# Designing a nanobody against a RelE family toxin

The target is a type II toxin-antitoxin system RelE family toxin from Peptostreptococcaceae.

Target sequence: MTERPGEKTSTKCEVELTKYAIEDLENLPDEILDEVETYLDKLEDNMYLGLPLYNRKDYKLKGCRKIYIGDRTYRIVYQVIQEKVYVTEIGEVQEEVANIARVVSIGLRENKIAYKNAHERIAASKVDEADNKDE

Starting nanobody, numbered sequentially rather than by an antibody scheme: EVQLVESGGGTVQPGGSLRLSCEVSGTISRYYVHGWDRQAPGKQRELVATIGSRGSTDYADSVKGRFAISRDKDKNTVYLEMNNLKPEDTAVYYCDVRELNFEKRRVDRSWGQGTQVTVSS

This is the structural model for those sequences.
């Protein structure tokens, strides 16, 4: 995107891992864990580091990105989240944007495993908003 | 080292409510997730709810809509509000944290001692 202003070229973000992403890491080889650490540090400096993902018939991942690791054997899948937050400064409310990269899956590339896991995990997190009414 | 101390358990009637608290002390890694697990007698431990460092939450299907996890960063305390309690919610509830420890190349898990919740008429 060639029209990003200098203020919108800030790519720094806070990196958050879901419980699923942490669980994915428990069984990875040591060298893959080293790469994950490296790429999480880079991701903090550039939330657009990964390649964009899209909605497909089998999974809906628009707004997510992927990073290949382990000589392209594994993928890190993360959501790009930009939240409006309101802060008070000298008696005035100011609008700021919080940039978050939320890692939802780290898994094997083959058979789209990381993508399907990310899709299911994101869907599970959002669907409960509709059915929370009780007596 | 992270230390977790649960409180707020007790006995309630079906339909009642409880609020569990987990006081967190010590140094936590840069990447972590807080959570609550529970274990009923004779059953396997199950994950109940989690909250990430930026406040993202996730719940087991059995408690969705009834339980709410939250965190007060100023008090370094994680809460589990439990509403519309049922007899099947009877269990020991454990506060936990999962941390990435890249230096040791592992995920560290810490638990509290647990607090008993009993739902009976």
């Amino acid at each position: 995107m060639t029209e990003r202003p200098g203020e919108k070229t800030s790519t720094k973000c806070e990196v958050e891992l879901t419980k699923y992403a942490i669980e994915d890491l428990e069984n990875l080889p040591d060298e893959i864990l080293d790469e994950v650490e490296t790429y999480l540090d880079k991701l903090e400096d550039n939330m657009y580091l990964g390649l964009p993902l899209y909605n497909r018939k089998d999974y809906k991942l628009k707004g997510c990105r992927k990073i290949y690791i382990g000589d392209r054997t594994y993928r890190i899948v993360y959501q790009v989240i930009q939240e409006k937050v309101y802060v008070t400064e000298i008696g005035e409310v100011q609008e700021e944007v919080a940039n978050i990269a939320r890692v939802v899956s780290i898994g094997l590339r083959e058979n789209k495993i990381a993508y399907k896991n990310a899709h299911e995990r994101i869907a599970a997190s959002k669907v409960d908003e509709a059915d929370n009414k009780d007596e | 080292e992270v230390q977790l101390v649960e409180s707020g358990g007790g006995t309630v009637q079906p339909g009642g409510s409880l609020r569990l608290s987990c006081e967190v002390s010590g140094t936590i890694s840069r990447y972590y997730v807080h959570g609550w697990d529970r274990q009923a007698p004779g059953k396997q431990r199950e994950l109940v709810a989690t909250i990430g460092s930026r406040g993202s939450t996730d719940y087991a299907d059995s408690v969705k809509g009834r339980f709410a996890i939250s965190r007060d960063k100023d008090k370094n305390t994680v809460y589990l509000e439990m509403n519309n309690l049922k007899p099947e919610d009877t269990a020991v509830y454990y506060c936990d944290v999962r941390e990435l420890n890249f230096e040791k190349r592992r995920v560290d898990r810490s638990w509290g001692q647990g607090t008993q919740v009993t739902v009976s008429s």

Every structure and every effect on binding described here is computed, not measured.

## 1. Val33Ile + Gly52Pro + Ser53Arg + Ser56Ala

What happens if the nanobody's Val33 in CDR1 grows to isoleucine while CDR2 takes a proline, an arginine and an alanine? The variant is predicted to bind far more weakly than the starting design, which remains the current lead.

Val33 originally rests against target Thr18, Lys19 and Ile22, and Ser56 hydrogen-bonds to target Glu16. Alanine lacks that hydroxyl, and proline may distort CDR2, but the variant cannot be placed reliably on the target, so the cause stays uncertain.

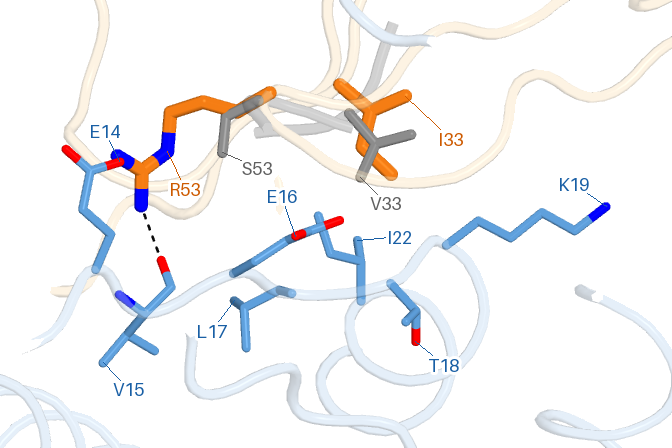
Val33Ile + Ser53Arg near target Glu16, Thr18, Lys19 and Ile22, with old side chains gray, new ones orange and target residues blue. The close-ups each come from a single predicted structure, whose polar contacts are dashed; the description keeps to bonds found in a majority of the models.

## 2. Thr50Gln + Arg109His

How do glutamine at 50 in CDR2 and histidine at 109 in CDR3 fare? Together they underperform the current lead in silico.

Thr50 packs against target Lys19, which the longer glutamine only grazes. Histidine gives up Arg109's salt bridge to target Glu26, and binder Asp58 loses its hydrogen bond to target Tyr20. Either mutation could be responsible.

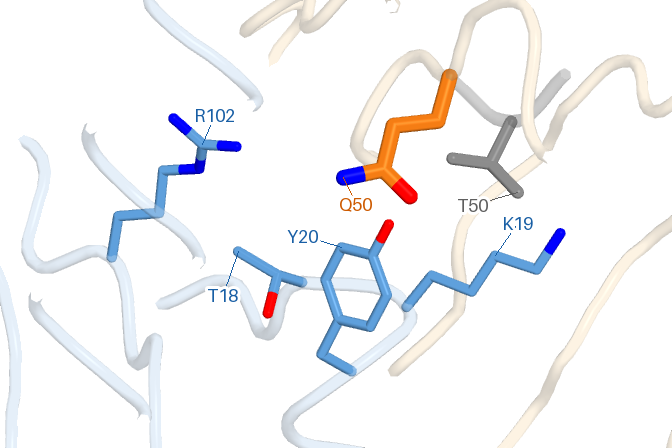
Thr50Gln beside target Thr18, Lys19 and Arg102.

## 3. Arg30Ser + Val107His

What about serine at 30 in CDR1 with histidine at 107 in CDR3? This pair is predicted to bind more weakly.

Arg30 forms salt bridges with target Asp41 and Glu44, whereas the short, neutral serine makes no lasting contact. His107 keeps valine's contact with target Glu26 but not with Ile22. Losing charge pairing and losing nonpolar packing may both contribute.

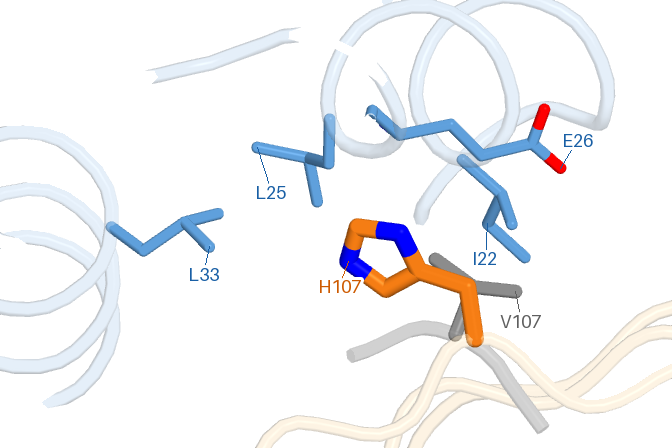
Val107His with target Ile22, Leu25, Glu26 and Leu33.

## 4. Ser56Tyr + Asp58Asn

Suppose CDR2 takes an aromatic ring at 56 and a neutral amide at 58: which way does the prediction move? The variant underperforms in silico.

Tyr56 lies against target Arg102, Ser125 and Glu129 and hydrogen-bonds to Ser125, while Asn58 preserves the bond to target Tyr20. Serine's hydrogen bond to target Glu16 disappears, however, and may be worth more than the added contacts.

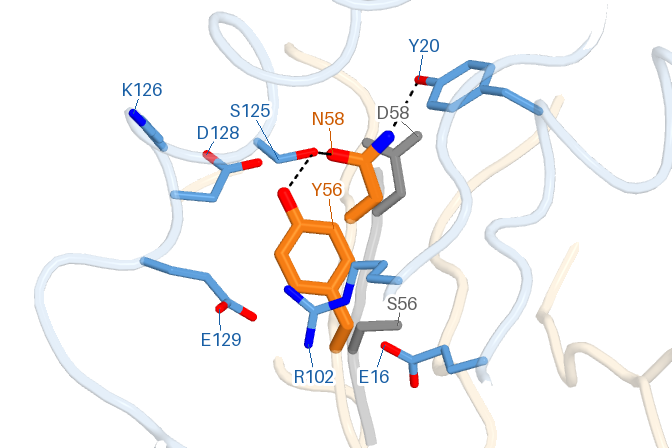
Ser56Tyr + Asp58Asn among target Glu16, Tyr20, Arg102, Ser125 and Glu129.

## 5. Arg98Leu + Arg109Leu

What follows when two CDR3 arginines become leucines? The variant is predicted to bind more tightly and becomes the current lead.

Arg98 only brushes target Ile22 and Glu23, whereas Leu98 packs against both and against Lys19. Leucine plausibly suits this helix because even charged side chains offer nonpolar stems. Leu109 has no steady partner, so the design advances despite surrendering the salt bridge to target Glu26. Elsewhere, binder Asp58 trades its bond to target Tyr20 for a salt bridge with target Arg102.

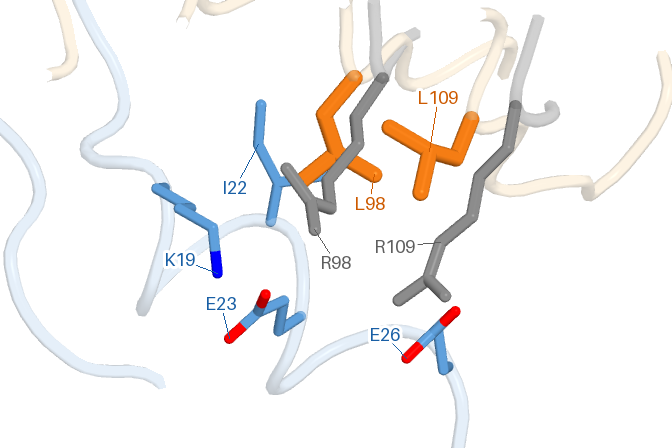
Arg98Leu + Arg109Leu alongside target Lys19, Ile22, Glu23 and Glu26.

## 6. Tyr31Arg + Val33Glu + Ser56His + Glu99Leu

How does the design respond to two new charges in CDR1, histidine in CDR2 and leucine in CDR3? It underperforms the current lead in silico by a wide margin.

In the lead, Tyr31 covers target Val15, Leu17 and Leu40, and Val33 sits against target Thr18 and Lys19. Burying charges there would probably be costly, and Ser56's hydroxyl goes too. With no dependable model of this complex, that explanation remains an inference.

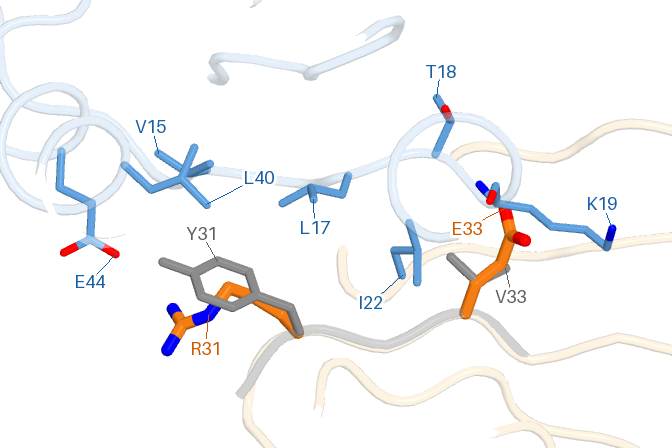
Tyr31Arg + Val33Glu, laid onto the earlier design's pose, near target Val15, Leu17, Lys19 and Leu40.

## 7. Val33Ala + Arg54Gly + Leu98Arg + Phe102Val

What if one side chain shrinks in each CDR and arginine returns to 98? Binding is predicted to be much weaker.

Ala33 no longer packs against target Thr18 and Lys19. Gly54 makes backbone hydrogen bonds but loses arginine's salt bridge to target Glu14 and its packing on the strands. Arg98 retains only target Ile22, and Val102 misses target Val36 and Leu40. Binder Tyr31 gains hydrogen bonds, apparently too little to offset such widespread loss of packing.

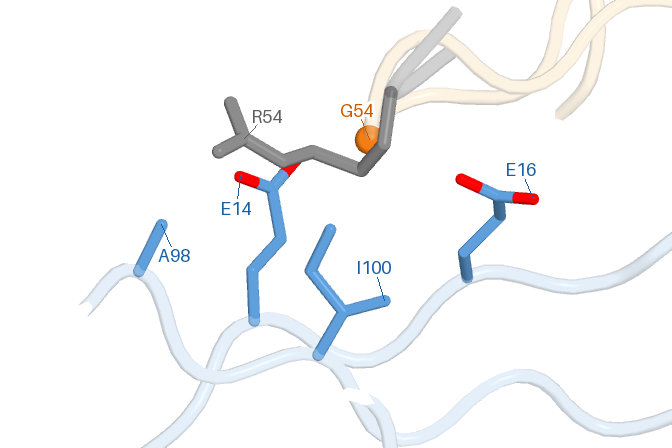
Arg54Gly beside target Glu14, Glu16 and Ile100.

## 8. Arg54Leu + Thr57Ile

Where do two aliphatic side chains in CDR2 take the design? The variant outperforms the current lead in silico, and both mutations carry forward.

Leu54 gives up the salt bridge to target Glu14, yet still packs against target Glu14, Glu16 and Ile100, adds Val15 and keeps the backbone hydrogen bond to Glu16. Covering these strands seems to matter more than pairing charges. Ile57 has no stable target contact, though an indirect contribution is possible.

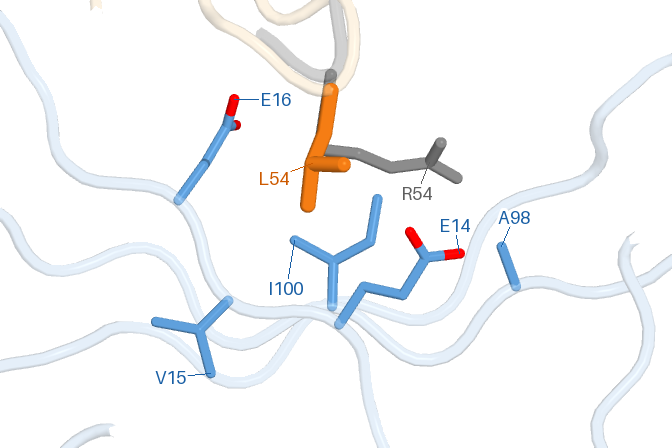
Arg54Leu with target Glu14, Val15, Glu16 and Ile100.

## 9. Asp58His + Glu99Met

What comes of replacing an acid in CDR2 with histidine and one in CDR3 with methionine? Predicted binding is about the same, and the current lead stays.

Asp58, by now hydrogen-bonded to target Ser125, gives way to a histidine bonded to target Asp128, perhaps an even exchange. Position 99 hardly reaches target Ile22 with either side chain.

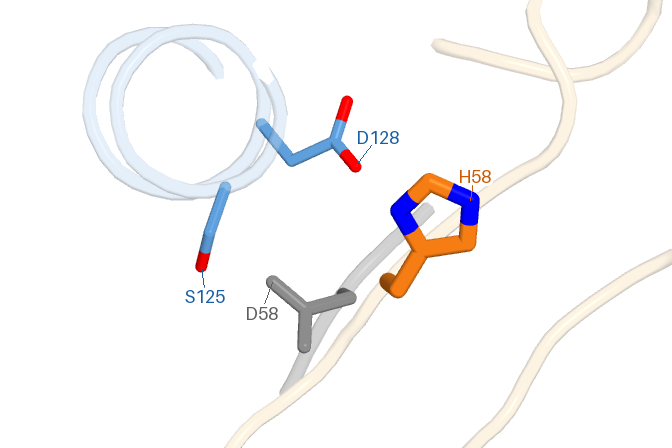
Asp58His near target Ser125 and Asp128.

## 10. Tyr31Pro + Tyr32Met + Ser53Asn + Ser56Tyr

And if CDR1's tyrosines become proline and methionine, while two CDR2 serines become asparagine and tyrosine? The variant is predicted to bind far more weakly.

The nanobody shifts on the target. Pro31 loses tyrosine's packing against target Leu17 and Leu40, and Tyr56 keeps neither of serine's partners, target Glu16 and Arg102. Positions 32 and 53 remain marginal. Unmutated Val33 also loses its packing, suggesting a disturbance that spreads beyond the mutations.

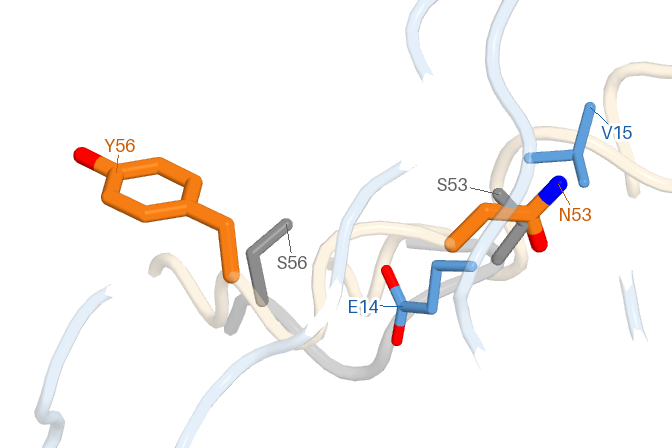
Ser56Tyr + Ser53Asn near target Glu14 and Val15, with the old binder laid onto the new pose.

## 11. Leu54Ile + Asp58Gly + Leu100Phe + Phe102Ile

What is the effect of reshaping three hydrophobic side chains in CDR2 and CDR3 and putting glycine at 58? The combination underperforms in silico.

Ile54 drops target Val15, and Gly58 loses the bond to target Ser125. Phe100 exchanges target Ile22 for Leu33. Phe102 spans target Leu33, Val36, Glu37 and Leu40, but isoleucine reaches only Glu37. A broad ring may suit that helix better, although its share of the outcome cannot be separated.

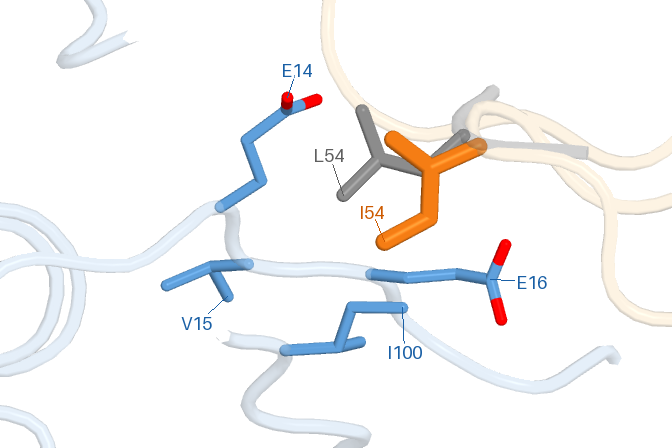
Leu54Ile beside target Glu14, Val15, Glu16 and Ile100.

## 12. Arg30Tyr + Val33Leu

How does CDR1 do with tyrosine at 30 and leucine at 33? This variant is predicted to bind much more weakly.

Arg30 only skims target Asp41 in this lead, and Tyr30 gains a hydrogen bond to target Glu44. Leu33 keeps target Lys19 but loses Thr18, while binder Leu98 loses target Glu23. Leucine may fit valine's site poorly, but these modest changes do not explain so large a drop.

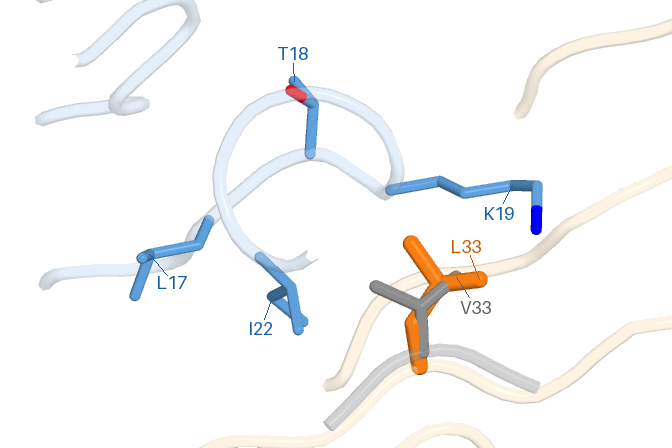
Val33Leu among target Leu17, Thr18, Lys19 and Ile22.

## 13. Val33Arg + Leu98Asn

What should we expect from arginine at 33 in CDR1 and asparagine at 98 in CDR3? In silico, the pair underperforms by a large margin.

Arg33 keeps valine's contacts with target Thr18 and Lys19 and adds Ile22, but its positive charge may be unwelcome beside the lysine. Asn98 meanwhile abandons most of leucine's packing along the same target helix. Either change could hurt.

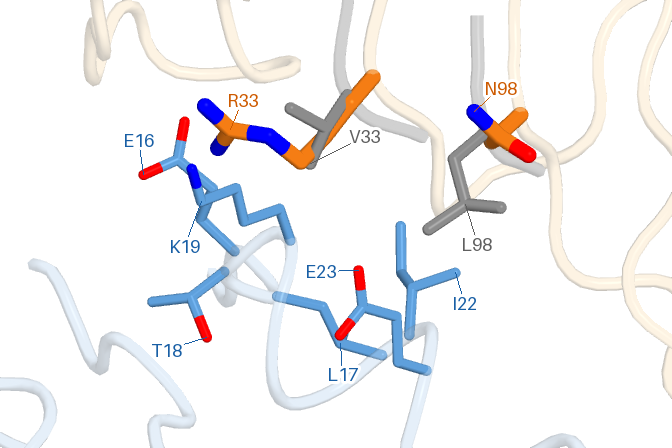
Val33Arg + Leu98Asn with target Thr18, Lys19, Ile22 and Glu23.

## 14. Leu54Gln + Ser56Asn + Asp58Ile + Leu100Trp

What happens with two amides and an isoleucine in CDR2, plus tryptophan in CDR3? The variant is predicted to bind more tightly and takes over as the current lead.

Trp100 extends leucine's coverage of target Ile22 and Leu25 to Glu26 and Leu33. Ile58 rests against target Tyr20, while Asn56 inherits Asp58's hydrogen bond to target Ser125. Binder residues 53 through 56 now make backbone hydrogen bonds with target Glu16, and Gln54 adds one with target Arg102. Broader packing and a better-seated CDR2 may both help, despite some contacts lost by binder Val33 and Leu98.

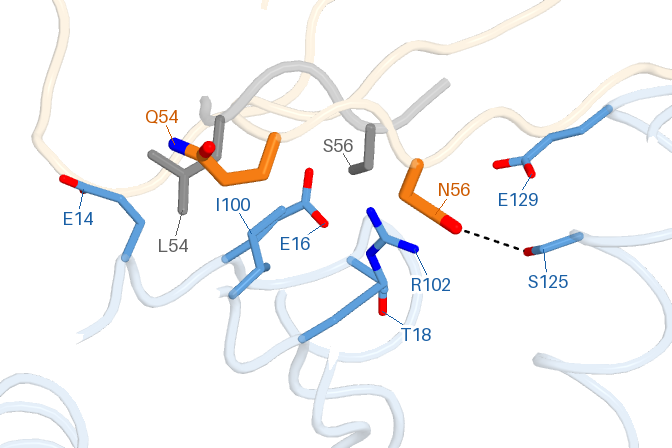
Leu54Gln + Ser56Asn among target Glu14, Glu16, Ile100, Arg102 and Ser125.

## 15. Tyr32Phe + Tyr59Phe + Leu98Glu + Arg105Pro

What if tyrosines in CDR1 and CDR2 become phenylalanines, while CDR3 takes glutamate and proline? The variant roughly matches the current lead in silico and is not carried forward.

The phenylalanines preserve the tyrosines' contacts. Glu98 still packs against target Ile22 and gains a salt bridge to Lys19, but sits near the target's like-charged Glu23. Pro105 keeps target Leu33 while losing arginine's bonds to Asp34 and the Asp30 backbone. Gains and losses may cancel.

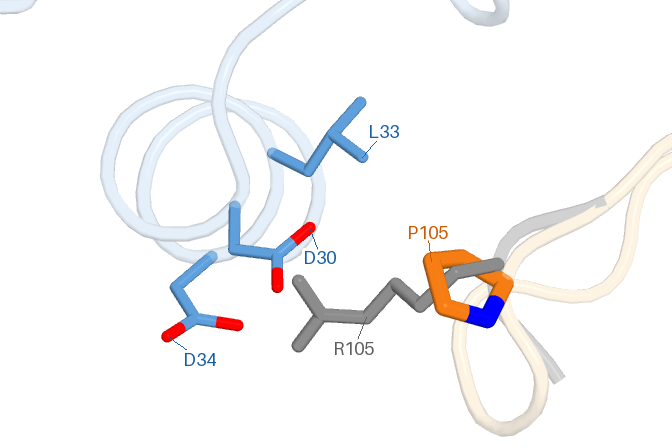
Arg105Pro beside target Asp30, Leu33 and Asp34.

## 16. Tyr32Ser + Val33Ala + Ile57Thr + Trp100Leu

How do smaller side chains at 32 and 33 combine with the original residues at 57 and 100? The variant is predicted to bind more weakly, so the current lead stands.

Of tryptophan's target partners, Leu100 retains only Leu25. Ala33 still meets target Lys19, and positions 32 and 57 stay peripheral. The smaller CDR3 footprint is a plausible cause, but binder Arg30, Gln54 and Asn56 also lose polar contacts.

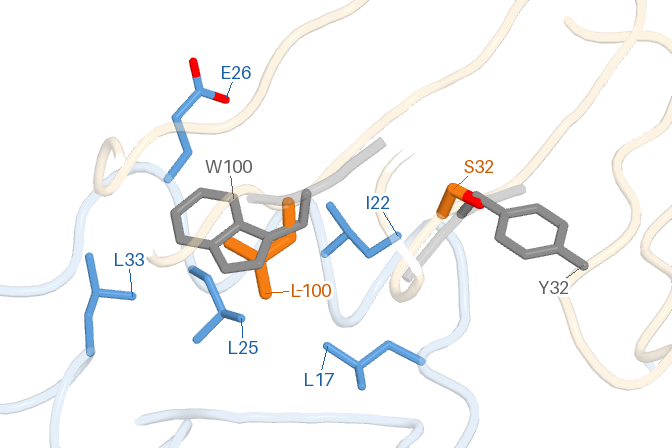
Trp100Leu + Tyr32Ser with target Leu17, Ile22, Leu25, Glu26 and Leu33.

## What this target wants from a binder

The best design overall is variant 14, predicted to bind far more tightly than the start. It carries Arg54Gln + Ser56Asn + Thr57Ile + Asp58Ile + Arg98Leu + Leu100Trp + Arg109Leu.

Final sequence: EVQLVESGGGTVQPGGSLRLSCEVSGTISRYYVHGWDRQAPGKQRELVATIGSQGNIIYADSVKGRFAISRDKDKNTVYLEMNNLKPEDTAVYYCDVLEWNFEKRRVDLSWGQGTQVTVSS

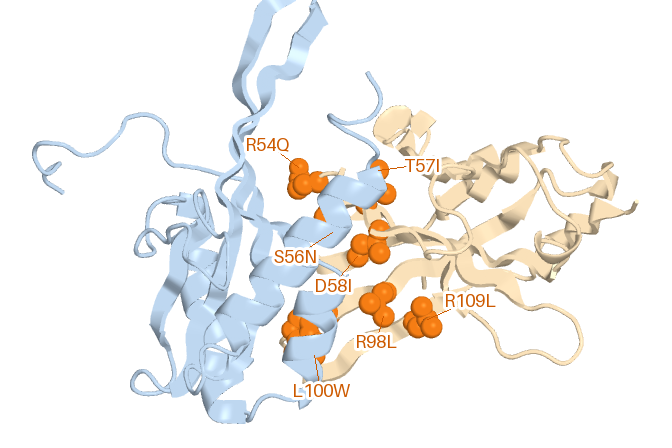
The whole final complex, with the target pale blue, the binder pale orange and side chains that differ from the start as orange spheres.

Because mutations always come in groups here, preferences at single positions are inferences. On the target's helices, the predictions favor broad nonpolar side chains: binder Trp100 across target Ile22, Leu25 and Leu33, Phe102 on target Val36 and Leu40, and Ile58 on target Tyr20. Binder Tyr31 spans strand and helix at target Leu17 and Leu40. Leucine suits binder position 98, though glutamate appears tolerable.

Along the target's strands, the predictions favor a CDR2 that makes backbone hydrogen bonds with target Glu16. Binder position 54 suits a side chain long enough to pack, such as leucine or glutamine, and 56 a small polar one, serine or asparagine. Binder Arg30 seems worth keeping opposite target Asp41 and Glu44, whereas the salt bridges from binder positions 54, 105 and 109 appear expendable.

The predictions disfavor every variant that replaces binder Val33, Tyr31 or Phe102, or puts a ring at 56. They favor keeping that compact valine and those two aromatics, and extending the packing around them.